# Side-chain swaps in a minibinder against a Pantoea toxin

The starting design is a 94-residue helical minibinder that rests its third and fourth helices against a mostly helical face of a Pantoea toxin.

Target: MTLKISQEAQEDIHDIRRYTAKNWGKAKAIEYILQLQLTMKTLEKSPQLGIERDEIRAGARSFPCGRHIIFYRALADGIVVTAVLGQLQDPKRHL

Starting design: REELKKILREKIEKALEKYEKKGLKDERILKKIAKEYAEIFVEEFVKFGLLPKEEAKTMASIISKVLERVAKIGVPKEHFDDYFDVIFDFLLSQ

Predicted structure:
Amino acid sequence: MTLKISQEAQEDIHDIRRYTAKNWGKAKAIEYILQLQLTMKTLEKSPQLGIERDEIRAGARSFPCGRHIIFYRALADGIVVTAVLGQLQDPKRHL
Amino acid sequence: REELKKILREKIEKALEKYEKKGLKDERILKKIAKEYAEIFVEEFVKFGLLPKEEAKTMASIISKVLERVAKIGVPKEHFDDYFDVIFDFLLSQ
């Protein structure tokens, strides 16, 4: 079982934590980051839950979480999270 | 840290066992499990000096809400075993 988070996705998550803490406080940031982490764990076990997004990149999948969308690819025994983007962001501009 | 994990796993296993007969598809049962799961984690972390007692209620509420929210995705009972290390590491980083 493998949950990999790319460097770009790690930076996305750090940015989300800082932005959420600034706008809604530390408790909300902690809550939201935990929600992201548990959602990614769920996708690791069940990669098919996300929507296929081959129009963005072959093999890409996406799954919504709060105000963001988790982009990932399935592995043989898990996933790699490639980006975590705001729902209003254009995924083609960030890939 | 291994002693804490052992205690947590034992208590959580016992708590989940109580609810297996009632079915984990019931939304009221899922809410109770999420609350008890969160409380077990927080109470043990406080006992081990890893979480301030005055933060316990807030942290238990956060974990419980997130668990209830995320556990509805897919097959709930399998998720709690998978979530253990995530929640453990999360609390340890606080």
């Amino acid at each position: 079982m493998t949950l990999k988070i790319s460097q770009e996705a790690q930076e996305d998550i750090h940015d989300i934590r800082r932005y959420t803490a600034k706008n809604w406080g530390k408790a909300k940031a902690i809550e939201y980051i935990l929600q992201l982490q548990l959602t990614m764990k769920t996708l690791e076990k069940s990669p098919q839950l996300g929507i296929e997004r081959d129009e963005i990149r072959a093999g890409a999948r996406s799954f919504p979480c709060g105000r963001h969308i988790i982009f990932y690819r399935a592995l043989a025994d898990g996933i790699v999270v490639t980006a975590v983007l705001g729902q209003l962001q254009d995924p083609k501009r960030h890939l | 840290r291994e002693e804490l994990k052992k205690i947590l796993r034992e208590k959580i296993e016992k708590a989940l066992e109580k609810y297996e007969k009632k079915g984990l598809k019931d939304e009221r049962i899922l809410k109770k499990i999420a609350k008890e799961y969160a409380e077990i984690f927080v109470e043990e972390f406080v006992k081990f000096g890893l979480l301030p007692k005055e933060e316990a209620k807030t942290m238990a509420s956060i974990i419980s809400k997130v668990l209830e929210r995320v556990a509805k995705i897919g097959v709930p009972k399998e998720h709690f075993d998978d979530y253990f290390d995530v929640i453990f590491d999360f609390l340890l980083s606080q």

All structures and effects described here are computed predictions and may not reflect real binding.

The binder's V66, V70, Y83, V86 and F90 cover a nonpolar strip formed by target I30, L34 and L38. Alongside it, binder K65 and R69 form salt bridges with target E31, while binder D82 pairs with target K45.

Each candidate modifies the running best, initially the starting design. Swapped residues always belong to the binder, and the residues they touch belong to the target.

## I62T and L67Y

On helix 3, I62 lies against E31 and L67 grazes L38. Introducing I62T and L67Y is predicted to disfavor binding. Both replacements keep the same contacts, which leaves the decline unexplained.

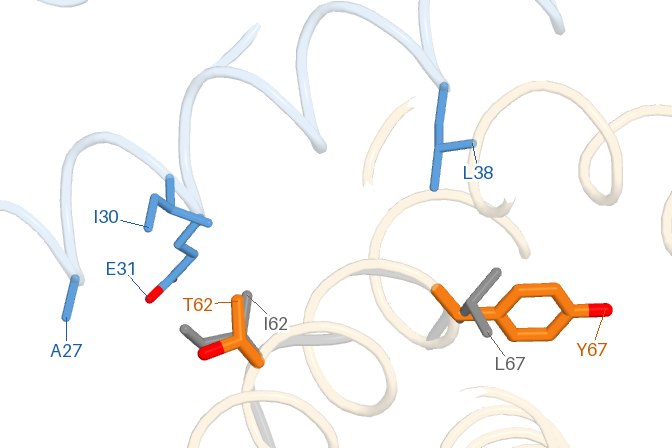
I62T and L67Y near target E31 and L38, with old side chains gray, new ones orange and target residues blue. Each close-up shows one of several predicted models, with close polar atoms joined by dashes; some don't hold up in repeat predictions, and the text doesn't count them.

## V86Y and F90Y

Tyrosines replace V86, which sits against Q37, L38 and K41, and F90, which covers I30 and L34. The modelled interaction suffers greatly. No reliable binding arrangement emerges, perhaps because a ring crowds position 86 or a hydroxyl suits the nonpolar strip poorly.

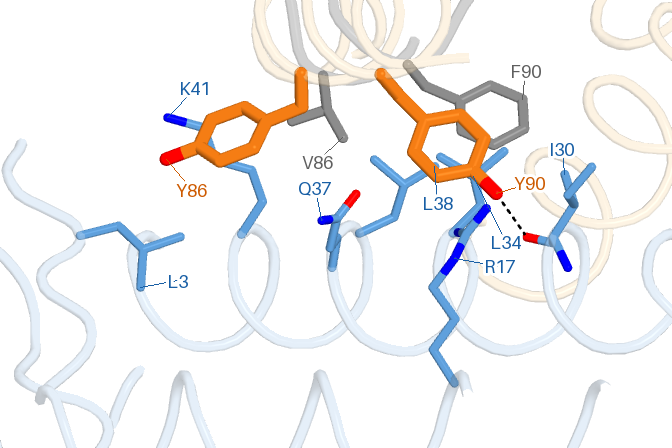
V86Y and F90Y with target I30, L34, Q37, L38 and K41.

## K65D, R69E, H79Y and Q94E

K65 and R69 pair with E31, H79 skims T42, and Q94 touches I30. The predicted effect of these swaps is strongly detrimental. E94 gains a salt bridge to R17, but both bridges to E31 vanish and D65 puts a negative charge beside it, probably outweighing that gain.

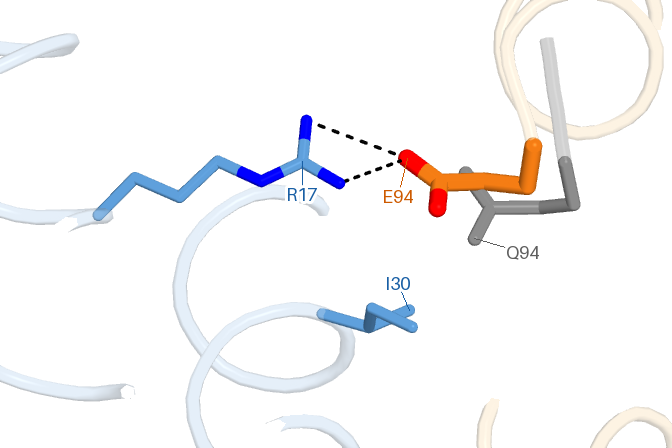
Q94E with target R17 and I30.

## V66Y and F90V

V66, nestled against E31, L34 and Q35, grows, while F90, over I30 and L34, shrinks. Predicted recognition of the target is much poorer. The binder cannot be placed with confidence; crowding at 66 or lost coverage at 90 could be responsible.

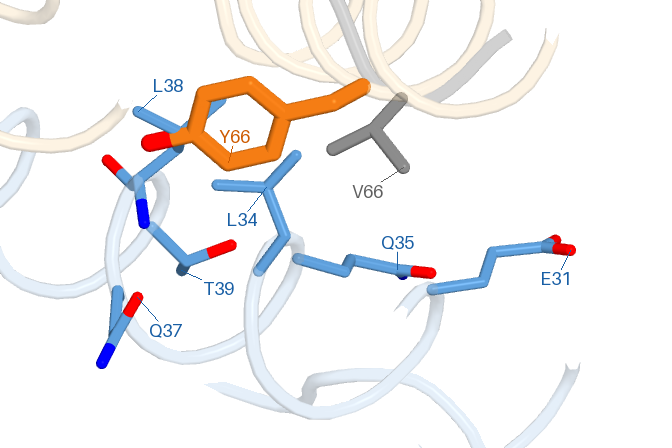
V66Y, overlaid on the earlier pose, near target E31, L34 and Q35.

## K5R and D82S

K5, on helix 1, makes no lasting contact, while D82 touches K41 and bridges to K45. Together, K5R and D82S are expected to favor binding, and this candidate becomes the running best.

S82 touches both lysines without the salt bridge. Binder L67 now settles against L38 and H79 against K45, although I73 leaves T42. The small serine may let its neighbors fit more closely, but its effect cannot be separated from that of K5R.

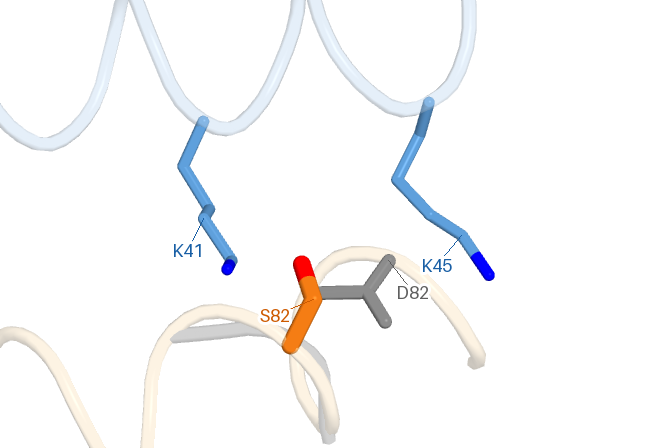
D82S with target K41 and K45.

## I63M, Y83F, V86L and F90M

I63 brushes L34, while Y83, V86 and F90 line the nonpolar strip, with Y83 also hydrogen bonding to T42. The computed interaction suffers severely with these swaps. No dependable pose results, suggesting that hydrophobic character alone is insufficient here.

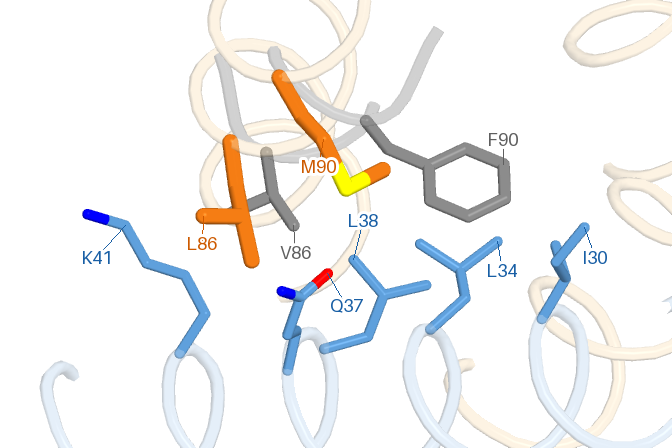
V86L and F90M, overlaid on the earlier pose, near target I30, L34 and L38.

## K31R and Y83L

Binder K31 has no steady partner; Y83 touches L38 and K41 and hydrogen bonds to T42. The pair of swaps has a very detrimental predicted effect. L83 still meets L38 and K41, but lacks the ring and the hydroxyl that reaches T42, a likely source of the loss.

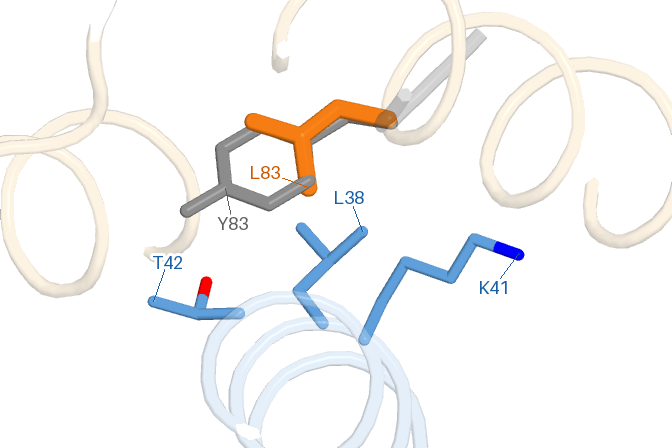
Y83L with target L38, K41 and T42.

## L67W and V86L

Larger side chains replace L67 and V86, which both rest on L38. Modelled recognition is far poorer. L86 keeps the valine's partners, but W67 has no stable contact and binder R69 loses its packing against Q35. Added bulk may disturb how the helices sit.

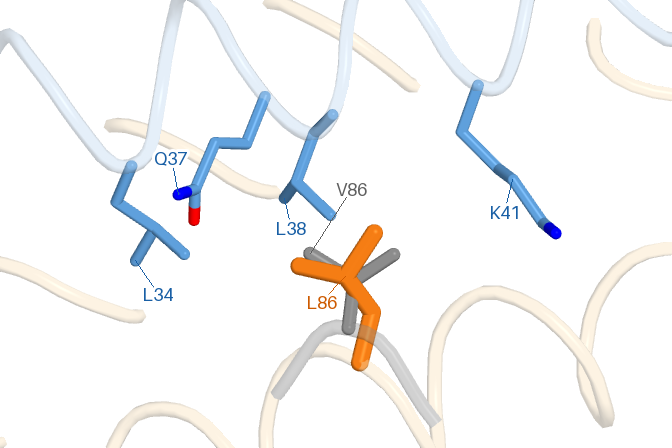
V86L with target L34, Q37, L38 and K41.

## I73F and V86R

I73 meets target F63, and V86 meets Q37, L38 and K41. I73F with V86R is predicted to disfavor binding strongly. F73 keeps its partner, but R86 and binder S82 both lose K41, plausibly because arginine repels that lysine.

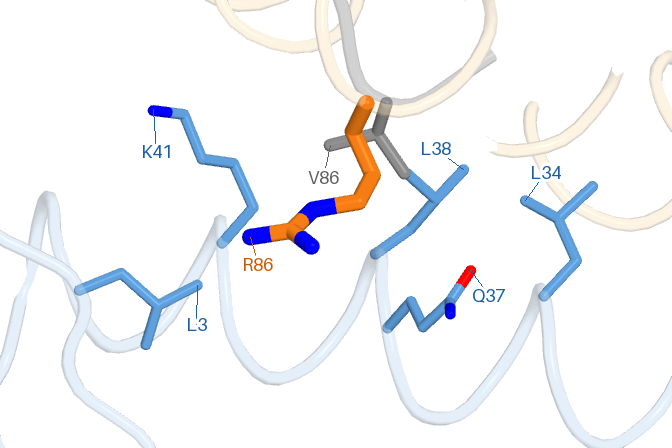
V86R with target Q37, L38 and K41.

## R28K, L30I, P76S and H79Y

Binder R28, L30 and P76 make no lasting contacts, whereas H79 touches T42 and K45 and hydrogen bonds to S46. The predicted interaction benefits, and all four swaps join K5R and D82S in the running best.

Y79 keeps the histidine's contacts and adds packing against S46, while binder E78 gains a salt bridge to K45. The larger ring seems to cover this edge better, though the other swaps may contribute.

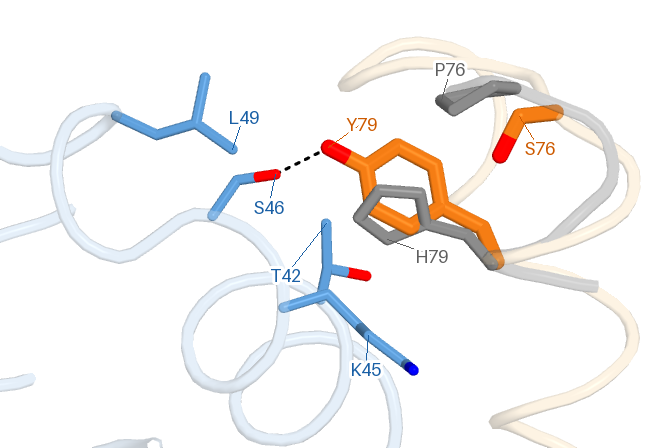
H79Y and P76S with target T42, K45, S46 and L49.

## Y79V and Y83L

Y79 and Y83, hydrogen bonded to S46 and T42 respectively, become aliphatic. The expected effect on binding is highly detrimental. Both bonds disappear, V79 only grazes T42, and binder E78 loses K45. These shorter, nonpolar side chains apparently cannot engage the polar edge.

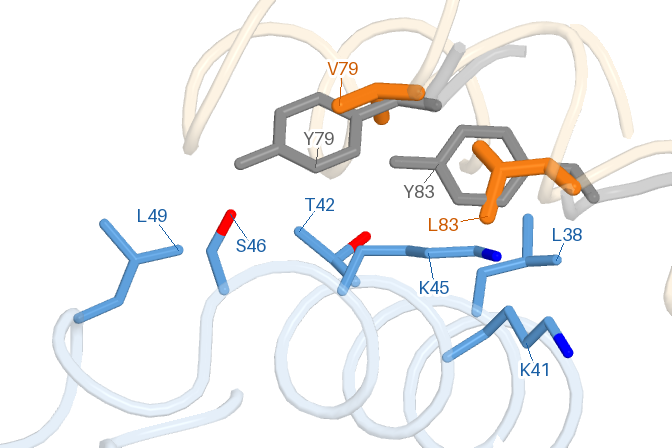
Y79V and Y83L with target L38, T42, K45 and S46.

## I63T and I73P

I63 lightly touches L34, and I73 leans on target F63. With these swaps, predicted recognition is poorer. T63 still brushes L34, but P73 loses contact, and proline may also distort helix 3.

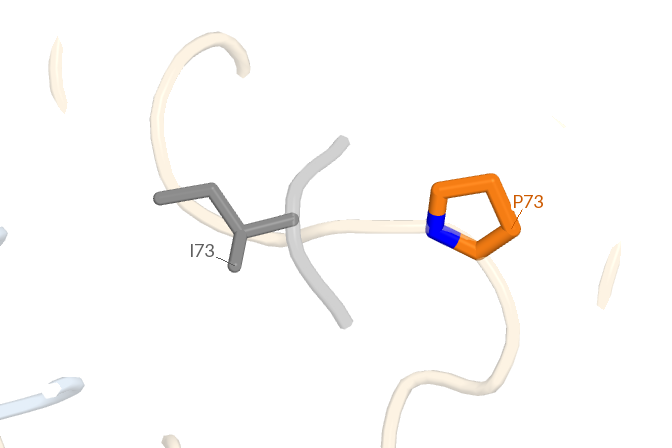
I73P, with the old binder overlaid on the new pose and no target residue near enough to draw.

## Y79W and F90I

Y79 covers T42, K45 and S46, while F90 covers I30 and L34. Y79W with F90I is computed to disfavor binding heavily. No trustworthy pose remains, possibly because helix 4 loses its fit at both ends.

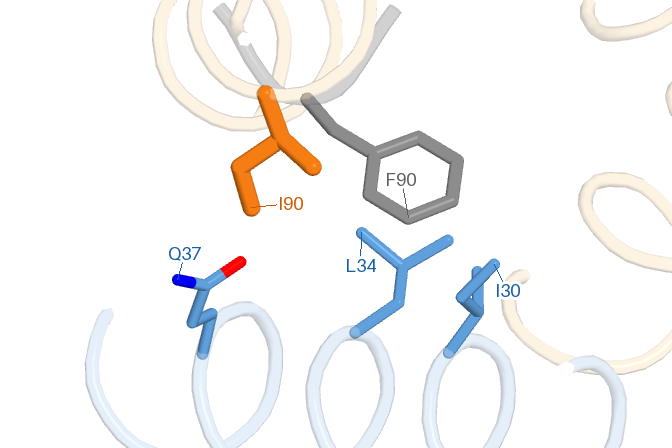
F90I, overlaid on the earlier pose, near target I30, L34 and Q37.

## K65E, L67N, R69L and V70L

K65 and R69 bridge to E31, while L67 and V70 contact L38. The modelled interaction suffers badly with these swaps. The binder's placement becomes uncertain. Removing both positive partners of E31 and setting a polar group beside L38 are plausible causes.

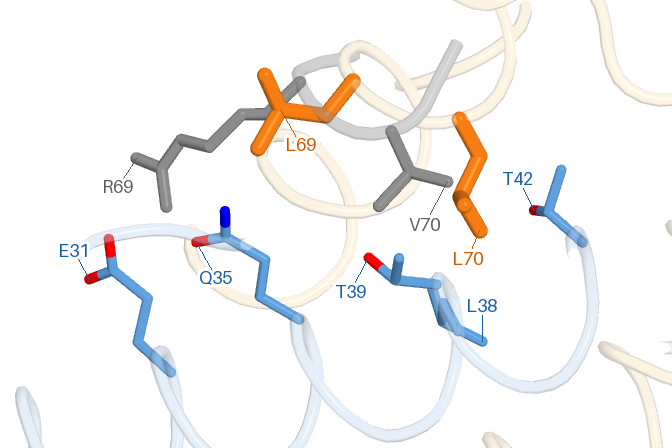
R69L and V70L, overlaid on the earlier pose, near target E31, Q35 and L38.

## K65A, L67I, R69M and S82T

K65 and R69 pair with E31, L67 touches L38, and S82 touches K41 and K45. The predicted effect of replacing them is strongly detrimental. M69 lies against Q35 without arginine's hydrogen bond, I67 disengages, and T82 loses K45. Both bridges to E31 are gone, which probably matters even without added repulsion.

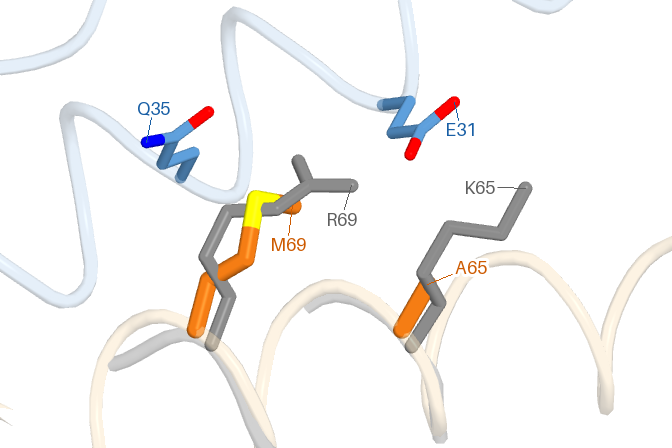
K65A and R69M with target E31 and Q35.

## V66D and Y83F

V66 sits against E31, L34 and Q35, and Y83 bonds to T42. In this variant, expected recognition is much poorer. D66 hydrogen bonds to the backbone of Q35 but brings like charge near E31, while F83 packs without bonding to T42. Either change could be costly.

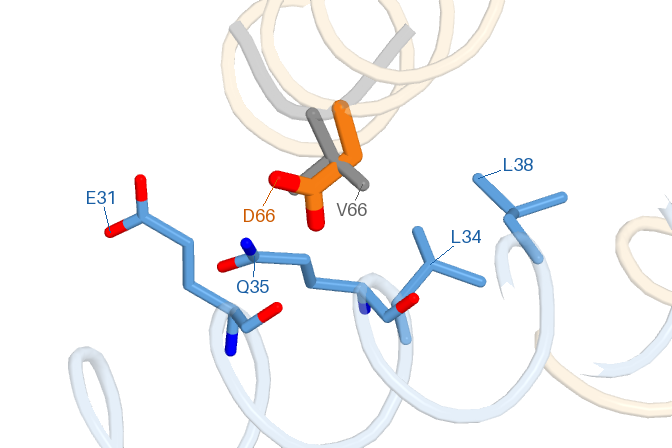
V66D with target E31, L34, Q35 and L38.

## I62V, I73Q, Y79I and F90N

I62 touches E31, I73 meets target F63, Y79 spans T42, K45 and S46, and F90 covers I30 and L34. These swaps are predicted to disfavor binding greatly. V62 and Q73 keep their partners, but I79 retains only K45, and N90 loses I30 while hydrogen bonding to Q37. Reduced coverage by the two rings is a likely cause.

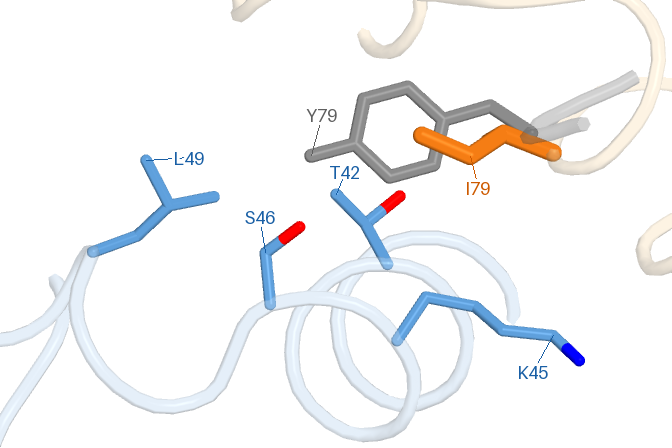
Y79I with target T42, K45, S46 and L49.

## I63V, R69E, E78F and Y79W

I63 skims L34, R69 engages E31 and Q35, E78 pairs with K45, and Y79 bonds to S46. The computed interaction suffers with these swaps. V63 still skims L34, but the other three lose steady contact. New packing by binder I73, I87 and F90 may cushion the loss.

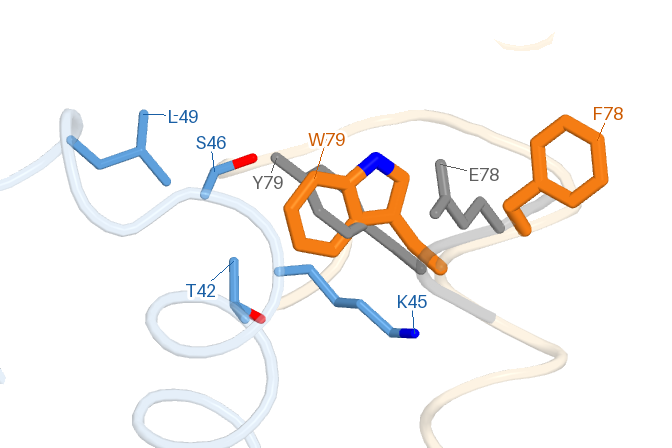
E78F and Y79W with target T42, K45, S46 and L49.

## I63F and E78Y

Aromatic residues replace I63, which brushes L34, and E78, which bridges to K45. The predicted effect is very detrimental. The new phenylalanine rests on L34, Y78 rests on K45, and further contacts form elsewhere. The lost salt bridge may contribute, but the contacts do not explain so large a decline.

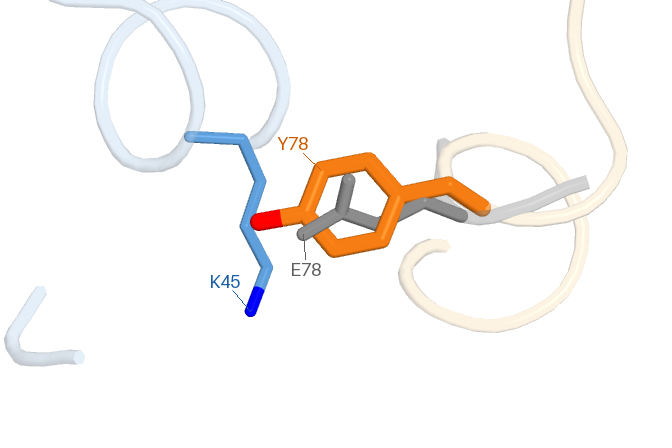
E78Y with target K45.

## The resulting design

The best design overall carries K5R, R28K, L30I, P76S, H79Y and D82S. It is predicted to bind better than the starting design, and its interface is modelled with confidence.

Final design: REELRKILREKIEKALEKYEKKGLKDEKIIKKIAKEYAEIFVEEFVKFGLLPKEEAKTMASIISKVLERVAKIGVSKEYFDSYFDVIFDFLLSQ

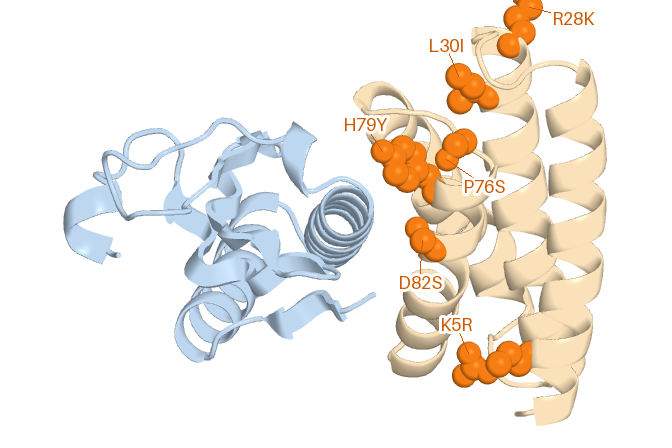
The final complex, with the target pale blue, the binder pale orange and changed side chains as orange spheres.

## What this target wants

Every candidate combines swaps, so preferences at single positions are inferences. Over target I30, L34 and L38, the predictions favor closely fitted nonpolar side chains: valines at binder 66, 70 and 86, leucine at 67 and phenylalanine at 90. Binder I73 extends this surface to target F63.

Around that strip, they favor positive charges at binder 65 and 69 for target E31, tyrosines at 79 and 83 to hydrogen bond with target S46 and T42, and glutamate at 78 with a small serine at 82 beside target K45.

The predictions argue against enlarging the central valines, replacing the rings of Y79, Y83 or F90, putting proline in helix 3, and placing acids near target E31 or arginine against target K41.